Target, the probable RNA-binding protein MJ0652 from Methanocaldococcus jannaschii: MVIFMTEEQKRKLTGKMKRMLRAKAHHLEPVVWVGKEGSEKVIKEVDRQLKERGLIKVKVRKAALLYEDKYEIAEKLAKACDAEVVSVVGHVITLFRPREGWKKYLAKKPKKKVKKDEKIIELFEKFKKKAVKE

Starting antibody Fv: VH: EVQLVQSGAEVKKPGSSVKVSCKASGGSFSSLTISWVRQAPGQGLEWMGVIYHFVGHPNYAQKFQGRVTITADESTSTAYMELSSLRSEDTAVYYCARRNYGYKHFYYWGQGTLVTVSS VL: NFMLTQPHSVSESPGKTVTISCTRSSGSIRDILVQWYQQRPGSAPTTVIYENSKRLSGVPDRFSGSIDSSSNSASLTISGLKTEDEADYYCQSNDNSKSITVFGGGTKLTVL

Here is the predicted structure of the unmutated complex.
């Protein structure tokens, strides 16, 4: 089984961010190819290229498509390399992993209505738990 | 072991919509790549589409393009299929199914949800 | 897109051998992997054969799968036919470049 990101990680690229990344990627050439040996054989190289460049294209060769569809390949590579899929166009997958890390890209909780009620409840729950443990 | 449990049977009028749920439980839930397949009474299996949850991309059979919406909610481990503008020929059992990653076949199937469309 | 065509029905006596065909309409059968499912009334399909010829664990070895490039088809063969084999059988494959799934029309196997 391919190693996947934990479910606690909630990353969200906004529509604006995705459009910007697609525009940046438009002129890039593929740096990794997935062939008949499958997506798992290239995970280390994809990771290396993402570490160096942050935004890369991966080309899927016809032979790879016997066993895996292109979105399955995109999902496996993205999960294994802690990256996001920016686009899949034809047989080319665009992957993004910010070199500075994901901190600035994490989704945030709704603030207005839920924050007010949730924050009060959350503080109360924390207070109860701390008192019980002590 | 993975289990797919679907919502209960529904009776709908022509022109309305139906939304069937498919909750994944047991085993590891690292991905919700769920396919939807329907079967009209006495008929064969008909693939409707798939959701690649991590990629955030649904892909639909051309026949259902424009009428079907497949989504997933990771927080509840639930996939959804919504079919709009229902007609009598949409009467069918609707299955969710998931491929076993090592084997490339639909190993996990929900129990099926009967949707009846009648006036 | 391609279609997978199966005979509507086949029948054979217990103990005999039956073959169910699955013909690809366009493109080569060698460019896809074919799965076979068994479905009994009121139940979801279950896998019998995957990747052309591999049996799922627990499937008797009297079930076999093959492909034939000259007829551009896959085949499910059931030898030593038992009454419990009476079911609907579906072939299935994928167009992985388009990320779509294709089912055959299904074959009703009757064991008389």
């Amino acid at each position: 089984m391919v190693i996947f990101m934990t479910e606690e990680q909630k990353r969200k690229l906004t529509g604006k961010m995705k459009r910007m990344l697609r525009a940046k990627a438009h002129h890039l050439e593929p740096v990794v190819w997935v062939g008949k040996e499958g997506s798992e054989k290239v995970i280390k190289e994809v990771d290396r290229q993402l570490k160096e460049r942050g935004l890369i294209k991966v080309k899927v060769r016809k032979a790879a498509l016997l066993y895996e569809d292109k979105y399955e390949i995109a999902e496996k590579l993205a999960k294994a390399c802690d990256a996001e899929v920016v686009s899949v166009v034809g047989h080319v997958i665009t992957l993004f992993r910010p070199r500075e890390g994901w901190k600035k890209y994490l989704a945030k909780k709704p603030k207005k209505k839920v924050k007010k009620d949730e924050k009060i409840i959350e503080l109360f729950e924390k207070f109860k738990k701390k008192a019980v443990k002590e | 072991e993975v289990q797919l449990v679907q919502s209960g049977a529904e009776v709908k009028k022509p022109g309305s919509s139906v939304k069937v749920s498919c909750k994944a439980s047991g085993g590891s839930f690292s991905s919700l790549t769920i396919s939807w397949v329907r079967q009209a009474p006495g008929q064969g299996l008909e693939w409707m589409g798939v959701i690649y949850h991590f990629v955030g991309h649904p892909n639909y059979a051309q026949k259902f393009q424009g009428r079907v919406t497949i989504t997933a909610d990771e927080s509840t481990s639930t996939a959804y299929m919504e079919l709009s503008s229902l007609r009598s020929e949409d009467t069918a059992v609707y299955y969710c199914a998931r491929r076993n990653y090592g084997y490339k076949h639909f190993y996990y199937w929900g129990q099926g949800t009967l949707v009846t469309v009648s006036s | 897109n391609f279609m997978l065509t199966q005979p509507h029905s086949v029948s054979e006596s217990p103990g005999k051998t039956v073959t169910i065909s699955c013909t690809r309409s366009s493109g080569s059968i060698r460019d896809i992997l074919v799965q076979w499912y068994q479905q009994r009334p009121g139940s979801a399909p279950t896998t019998v054969i995957y990747e052309n010829s591999k049996r799922l664990s627990g499937v008797p070895d009297r079930f076999s799968g093959s492909i034939d490039s000259s007829s551009n088809s896959a085949s499910l063969t059931i030898s030593g036919l038992k009454t419990e084999d009476e079911a609907d059988y579906y072939c299935q494959s994928n167009d992985n470049s388009k990320s779509i799934t294709v089912f055959g029309g299904g074959t009703k196997l009757t064991v008389l």

The site centres on target residues L65 to K79, two helical segments joined by a loop, where hydrophobic L65, L66, Y67 and Y71 lie among acidic E68, D69, E72 and E75. The heavy-chain loops mainly cover target D69 to K79, and the light-chain loops L65 to Y71. Numbering is sequential along each chain rather than by an antibody scheme. All structures and outcomes here are computed predictions, and real binding may differ.

The first trial, light-chain S99E in CDR-L3, gives a predicted gain. Serine hydrogen-bonds to target D69, whereas glutamate gives up that bond and still lies against D69 and Y71. These contacts do not explain the gain. The mutation is carried forward.

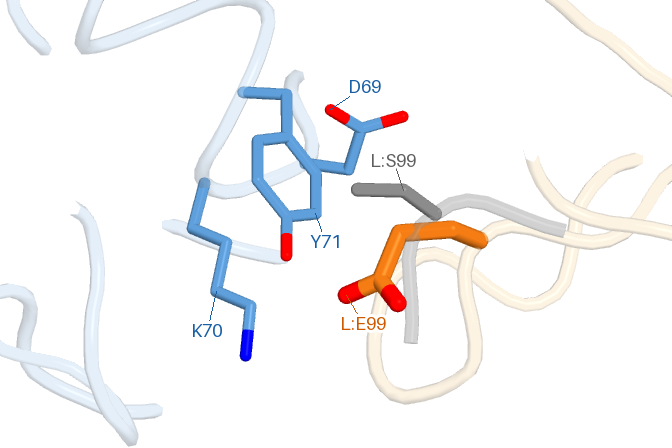
Light-chain S99E beside target D69, K70 and Y71, with the old side chain gray, the new one orange and target residues blue. In every panel, a dashed line is a polar contact in that particular model; a bond that most other predictions lack is treated as absent in the text.

With heavy-chain F54R + H57K in CDR-H2, computed binding stays level with the best design so far. Arginine loses the phenylalanine's contact with target K79 and gains a salt bridge to E84 and hydrogen bonds to Q9 and the A83 backbone. It also nears the positive charge of target R11, which may offset those bonds. Lysine rests on target Y71 as histidine does. Neither mutation is kept.

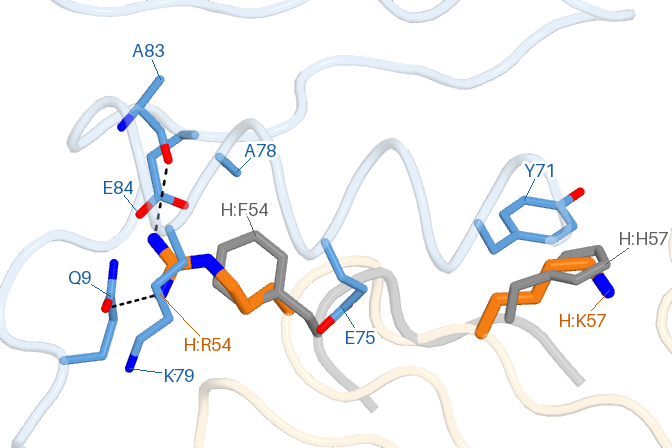
Heavy-chain F54R + H57K with target Q9, Y71, E75, K79 and E84.

Heavy-chain T33Y in CDR-H1 makes little predicted difference and is set aside. Threonine only grazes target E75, while tyrosine reaches E72 and E75 and hydrogen-bonds to the E72 backbone. The antibody shifts, however, and heavy-chain Y52 and F54 lose some packing, so the larger ring may merely trade contacts with its neighbours.

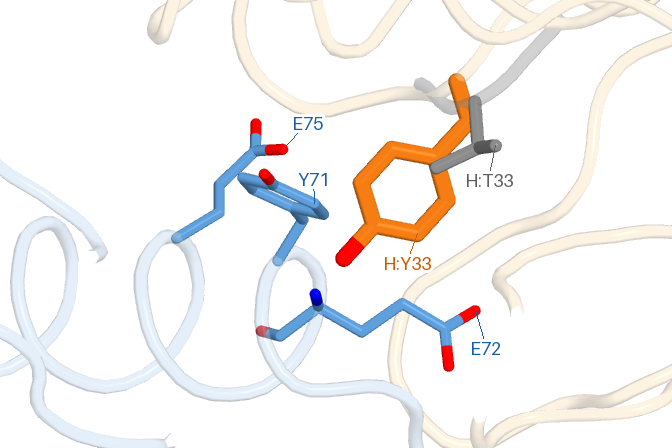
Heavy-chain T33Y with target Y71, E72 and E75.

Light-chain N96I leaves predicted binding about the same and is not retained. Asparagine hydrogen-bonds to the backbone of target L65 and L66 and touches E68 and D69. In a shifted pose, isoleucine simply packs against the two leucines, suggesting that hydrophobic contact can stand in for those bonds.

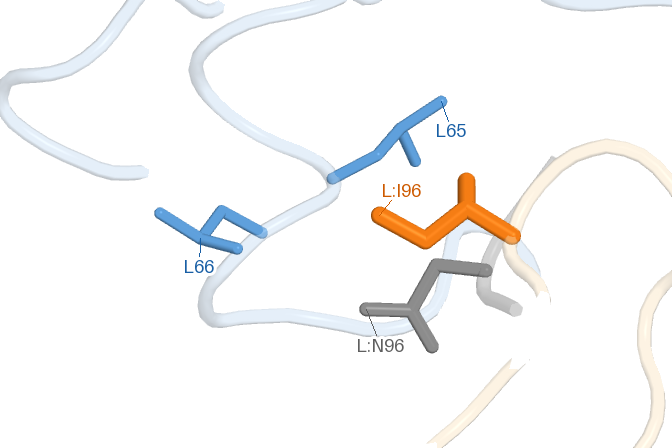
Light-chain N96I with target L65 and L66, the old binder overlaid on the new pose.

Heavy-chain F54R + R99I is neutral in the prediction, and the pair is dropped. The new arginine again pairs with target E84 close to R11. In CDR-H3, isoleucine forfeits salt bridges to target D69 and E72 and makes almost no contact. New CDR-H1 contacts near the target's C-terminus may compensate.

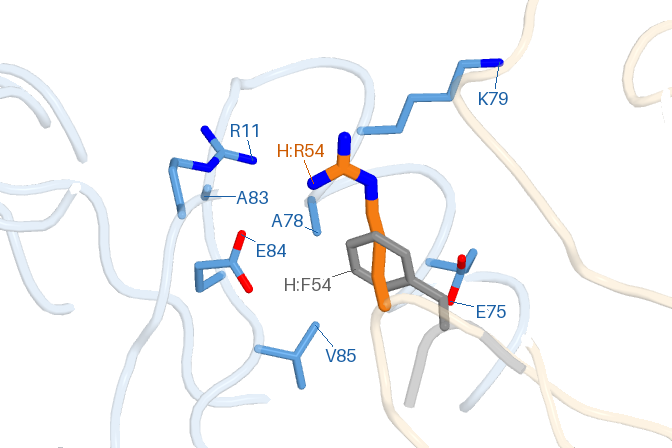
Heavy-chain F54R with target R11, E75, A78, K79 and E84.

For light-chain D31W + E99M, computed binding goes down slightly, and neither is kept. Tryptophan, like aspartate, only brushes target L66. Methionine retains contact with target D69 and Y71 and adds K70. Elsewhere, heavy-chain K104 loses its salt bridge to target E72, which may contribute, but the loss cannot be assigned to either mutation.

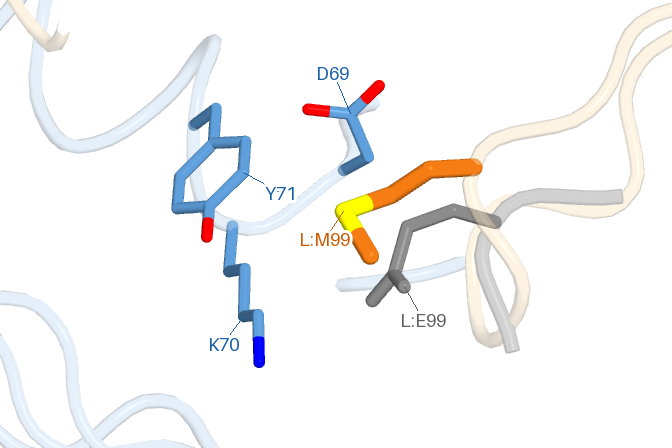
Light-chain E99M with target D69, K70 and Y71.

Heavy-chain F54H has no clear predicted effect, so phenylalanine stays. As the pose shifts, histidine remains against target E75 and K79, leaves A78 and hydrogen-bonds to the A83 backbone. The smaller, more polar ring appears to make an even exchange.

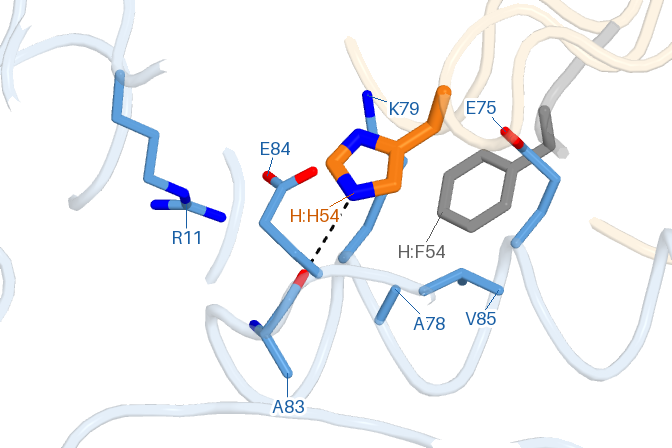
Heavy-chain F54H with target E75, A78, K79 and A83.

Under heavy-chain Y101K + light-chain E99N, computed binding holds steady, and the best design so far stands. Lysine loses the tyrosine's packing against target E75 and K76, while asparagine touches D69 and Y71 as glutamate does. The pose shifts and CDR-H3 salt bridges break, perhaps balanced by new CDR-H1 contacts.

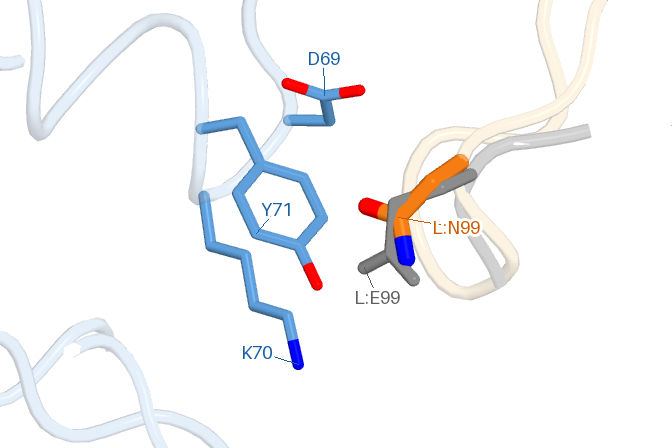
Light-chain E99N with target D69, K70 and Y71.

With heavy-chain P58T + light-chain N96Y + light-chain S97D, predicted binding is stronger. Tyrosine lies against target L65 and L66 in place of asparagine's bonds to their backbone. Aspartate scarcely reaches target H91, and heavy-chain position 58 has no stable contact before or after. The antibody repositions, with heavy-chain Y101 hydrogen-bonding to target S39 and E68. An aromatic ring plausibly suits the leucine patch, but its contribution is not isolated. All three mutations are carried forward.

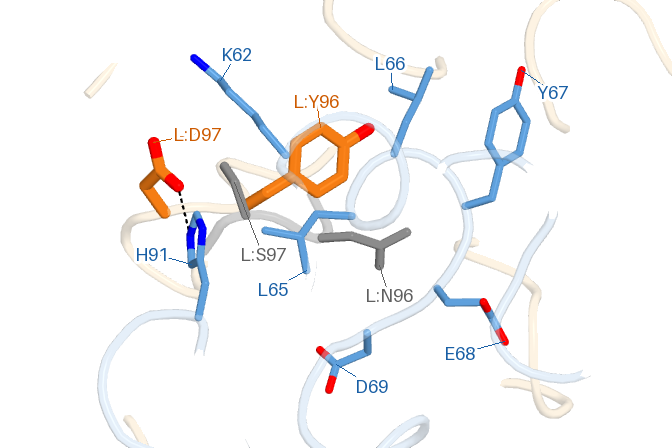
Light-chain N96Y + S97D with target K62, L65, L66 and H91.

Heavy-chain F54R + Y101F produces a predicted loss and is discarded. Arginine gives up packing against target A78 and K79 and bridges to E84, again near R11. Phenylalanine lacks the hydroxyl of tyrosine, and the hydrogen bonds to target S39 and E68 disappear as the pose shifts. Either mutation could be responsible.

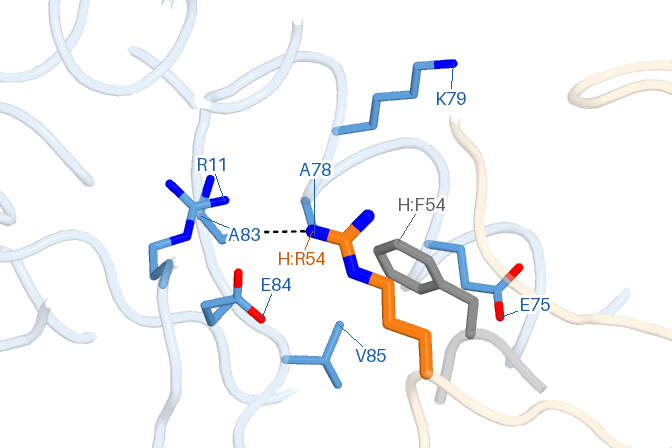
Heavy-chain F54R with target R11, E75, A78, K79, A83 and E84.

After heavy-chain H57R, predicted binding is weaker, so histidine stays. Both residues pack against and hydrogen-bond to target Y71, leaving no local explanation. The cost may be indirect, since heavy-chain S31, R99 and Y101 lose polar contacts with target E75, E72 and S39, respectively.

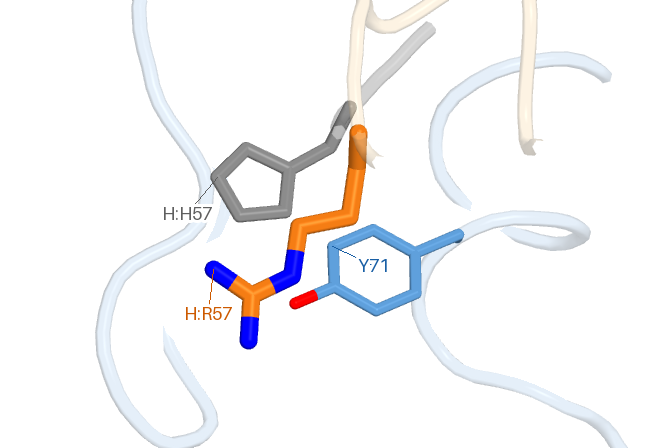
Heavy-chain H57R with target Y71.

Heavy-chain H57K + K104M brings a slight predicted gain. Lysine stays against target Y71 without histidine's hydrogen bond. Methionine loses a hydrogen bond to the target L65 backbone but extends the packing from Y67 and E68 to D69. Its flexible, nonpolar side chain may fit this surface better, although the two effects are not separated. Both join the best design so far.

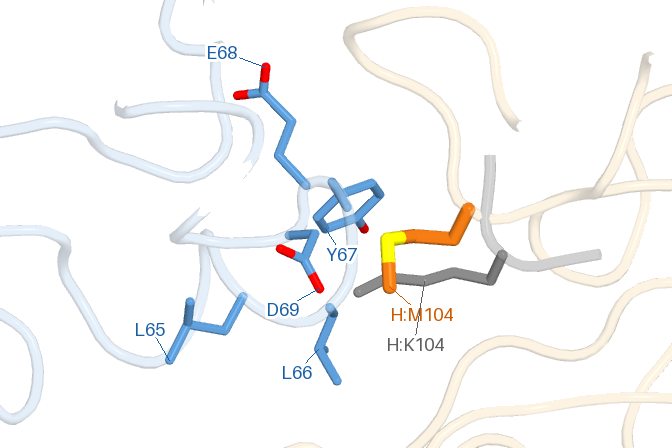
Heavy-chain K104M with target L65, Y67, E68 and D69.

For heavy-chain K57R + G102R + M104L, computed binding is essentially unchanged, and none is adopted. Arginine at heavy-chain 57 adds a hydrogen bond to target Y71, and leucine preserves methionine's contacts. The arginine replacing glycine, which hardly meets the target, forms a salt bridge to target E40. In the shifted pose, heavy-chain Y101 loses its hydrogen bond to target E75 and its packing against E72, possibly cancelling the additions.

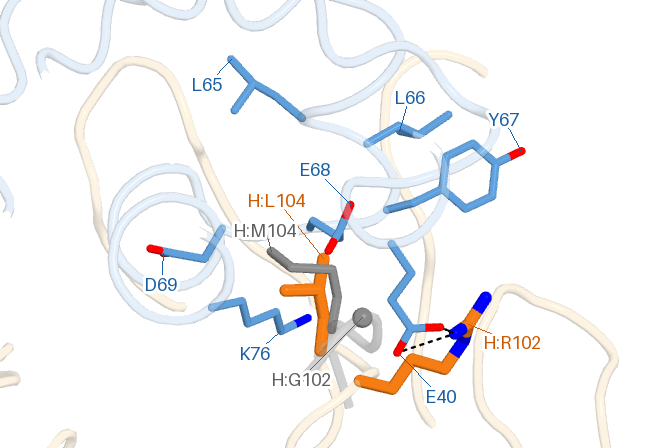
Heavy-chain G102R + M104L with target E40, Y67, E68 and D69.

Heavy-chain G102R + light-chain E99S yields neither a predicted gain nor a loss and is left out. Arginine again reaches target E40. Serine exchanges glutamate's salt bridge to target K70 and hydrogen bond to Y71, both present in the best design so far, for a hydrogen bond to D69. The salt bridge gained may balance the one lost.

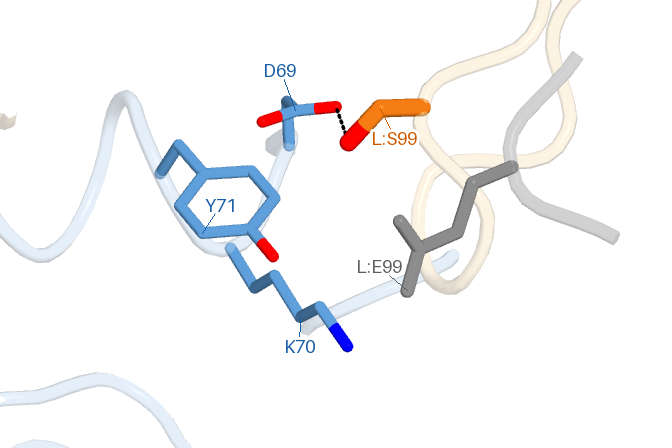
Light-chain E99S with target D69, K70 and Y71.

With heavy-chain G102R + Y103G, computed binding goes up slightly. Arginine pairs with target E40, and glycine replaces a tyrosine that only skims target Y67 and E72. The pose shifts, and the heavy-chain Y101 backbone hydrogen-bonds to target K76. Because the same salt bridge appears in neutral trials, the gain may depend on its context, perhaps a more flexible loop. Both mutations are kept.

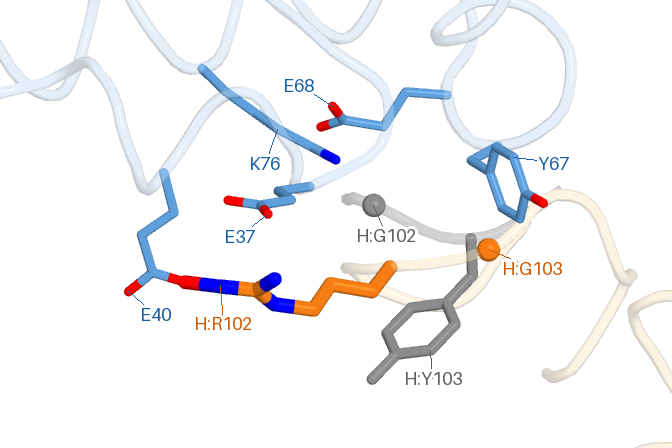
Heavy-chain G102R + Y103G with target E37, E40, Y67, E68 and K76.

Light-chain Y96N + E99S leaves predicted binding much as it is and is not adopted. Asparagine loses tyrosine's packing against target K62 and L66 but touches E68 and D69 and hydrogen-bonds to the backbone of L65 and K70. Serine again swaps bonds with target K70 and Y71 for one with D69. Both mutations restore starting residues, suggesting that any advantage of tyrosine and glutamate depends on the rest of the interface.

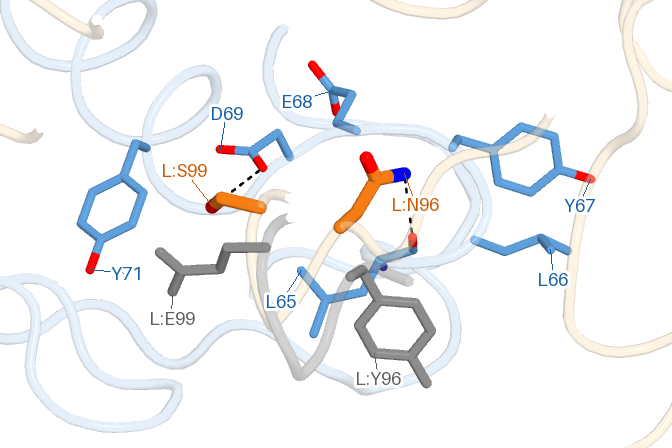
Light-chain Y96N + E99S with target L65, L66, E68, D69 and Y71, the old binder overlaid on the new pose.

The best design overall carries heavy-chain H57K + P58T + G102R + Y103G + K104M and light-chain N96Y + S97D + S99E. Its predicted binding is far stronger than that of the start, and its interface is modelled with confidence.

Final sequence: VH: EVQLVQSGAEVKKPGSSVKVSCKASGGSFSSLTISWVRQAPGQGLEWMGVIYHFVGKTNYAQKFQGRVTITADESTSTAYMELSSLRSEDTAVYYCARRNYRGMHFYYWGQGTLVTVSS VL: NFMLTQPHSVSESPGKTVTISCTRSSGSIRDILVQWYQQRPGSAPTTVIYENSKRLSGVPDRFSGSIDSSSNSASLTISGLKTEDEADYYCQSNDYDKEITVFGGGTKLTVL

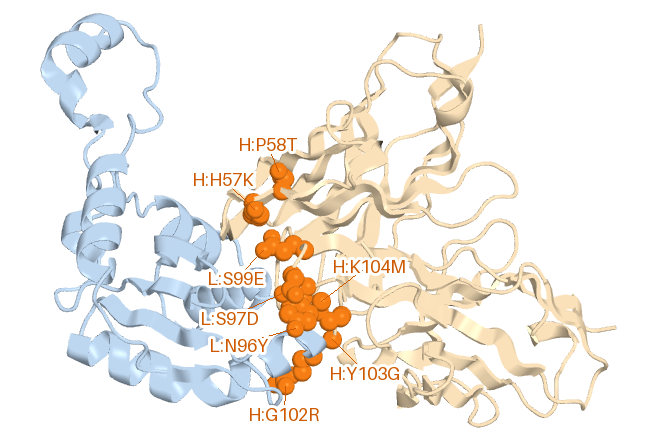
The final complex, with the target pale blue, the binder pale orange and side chains that differ from the start as orange spheres.

The predictions favor a binder that covers this target's helices with aromatic and nonpolar side chains. Heavy-chain Y52 and V55, joined by K57, surround target Y71, while heavy-chain F29, F54 and Y101 cover the stretch from target E75 to K79. Heavy-chain M104 and light-chain L33 and Y96 cover target L65 to Y67. There is some latitude: histidine does about as well at heavy-chain 54, and extra bulk at heavy-chain 33 adds nothing.

Around this packing, the favored design matches charges, with heavy-chain R99 against target D69 and E72, heavy-chain R102 (followed by glycine) against target E40, and light-chain E99 against target K70. None of these salt bridges is shown to be essential, and asparagine with serine at light-chain 96 and 99 is a comparable alternative.

The predictions disfavor heavy-chain H57R alone, heavy-chain F54R + Y101F and, slightly, light-chain D31W + E99M. They also argue against adding a contact at the expense of existing ones, a trade that repeatedly brings no predicted gain.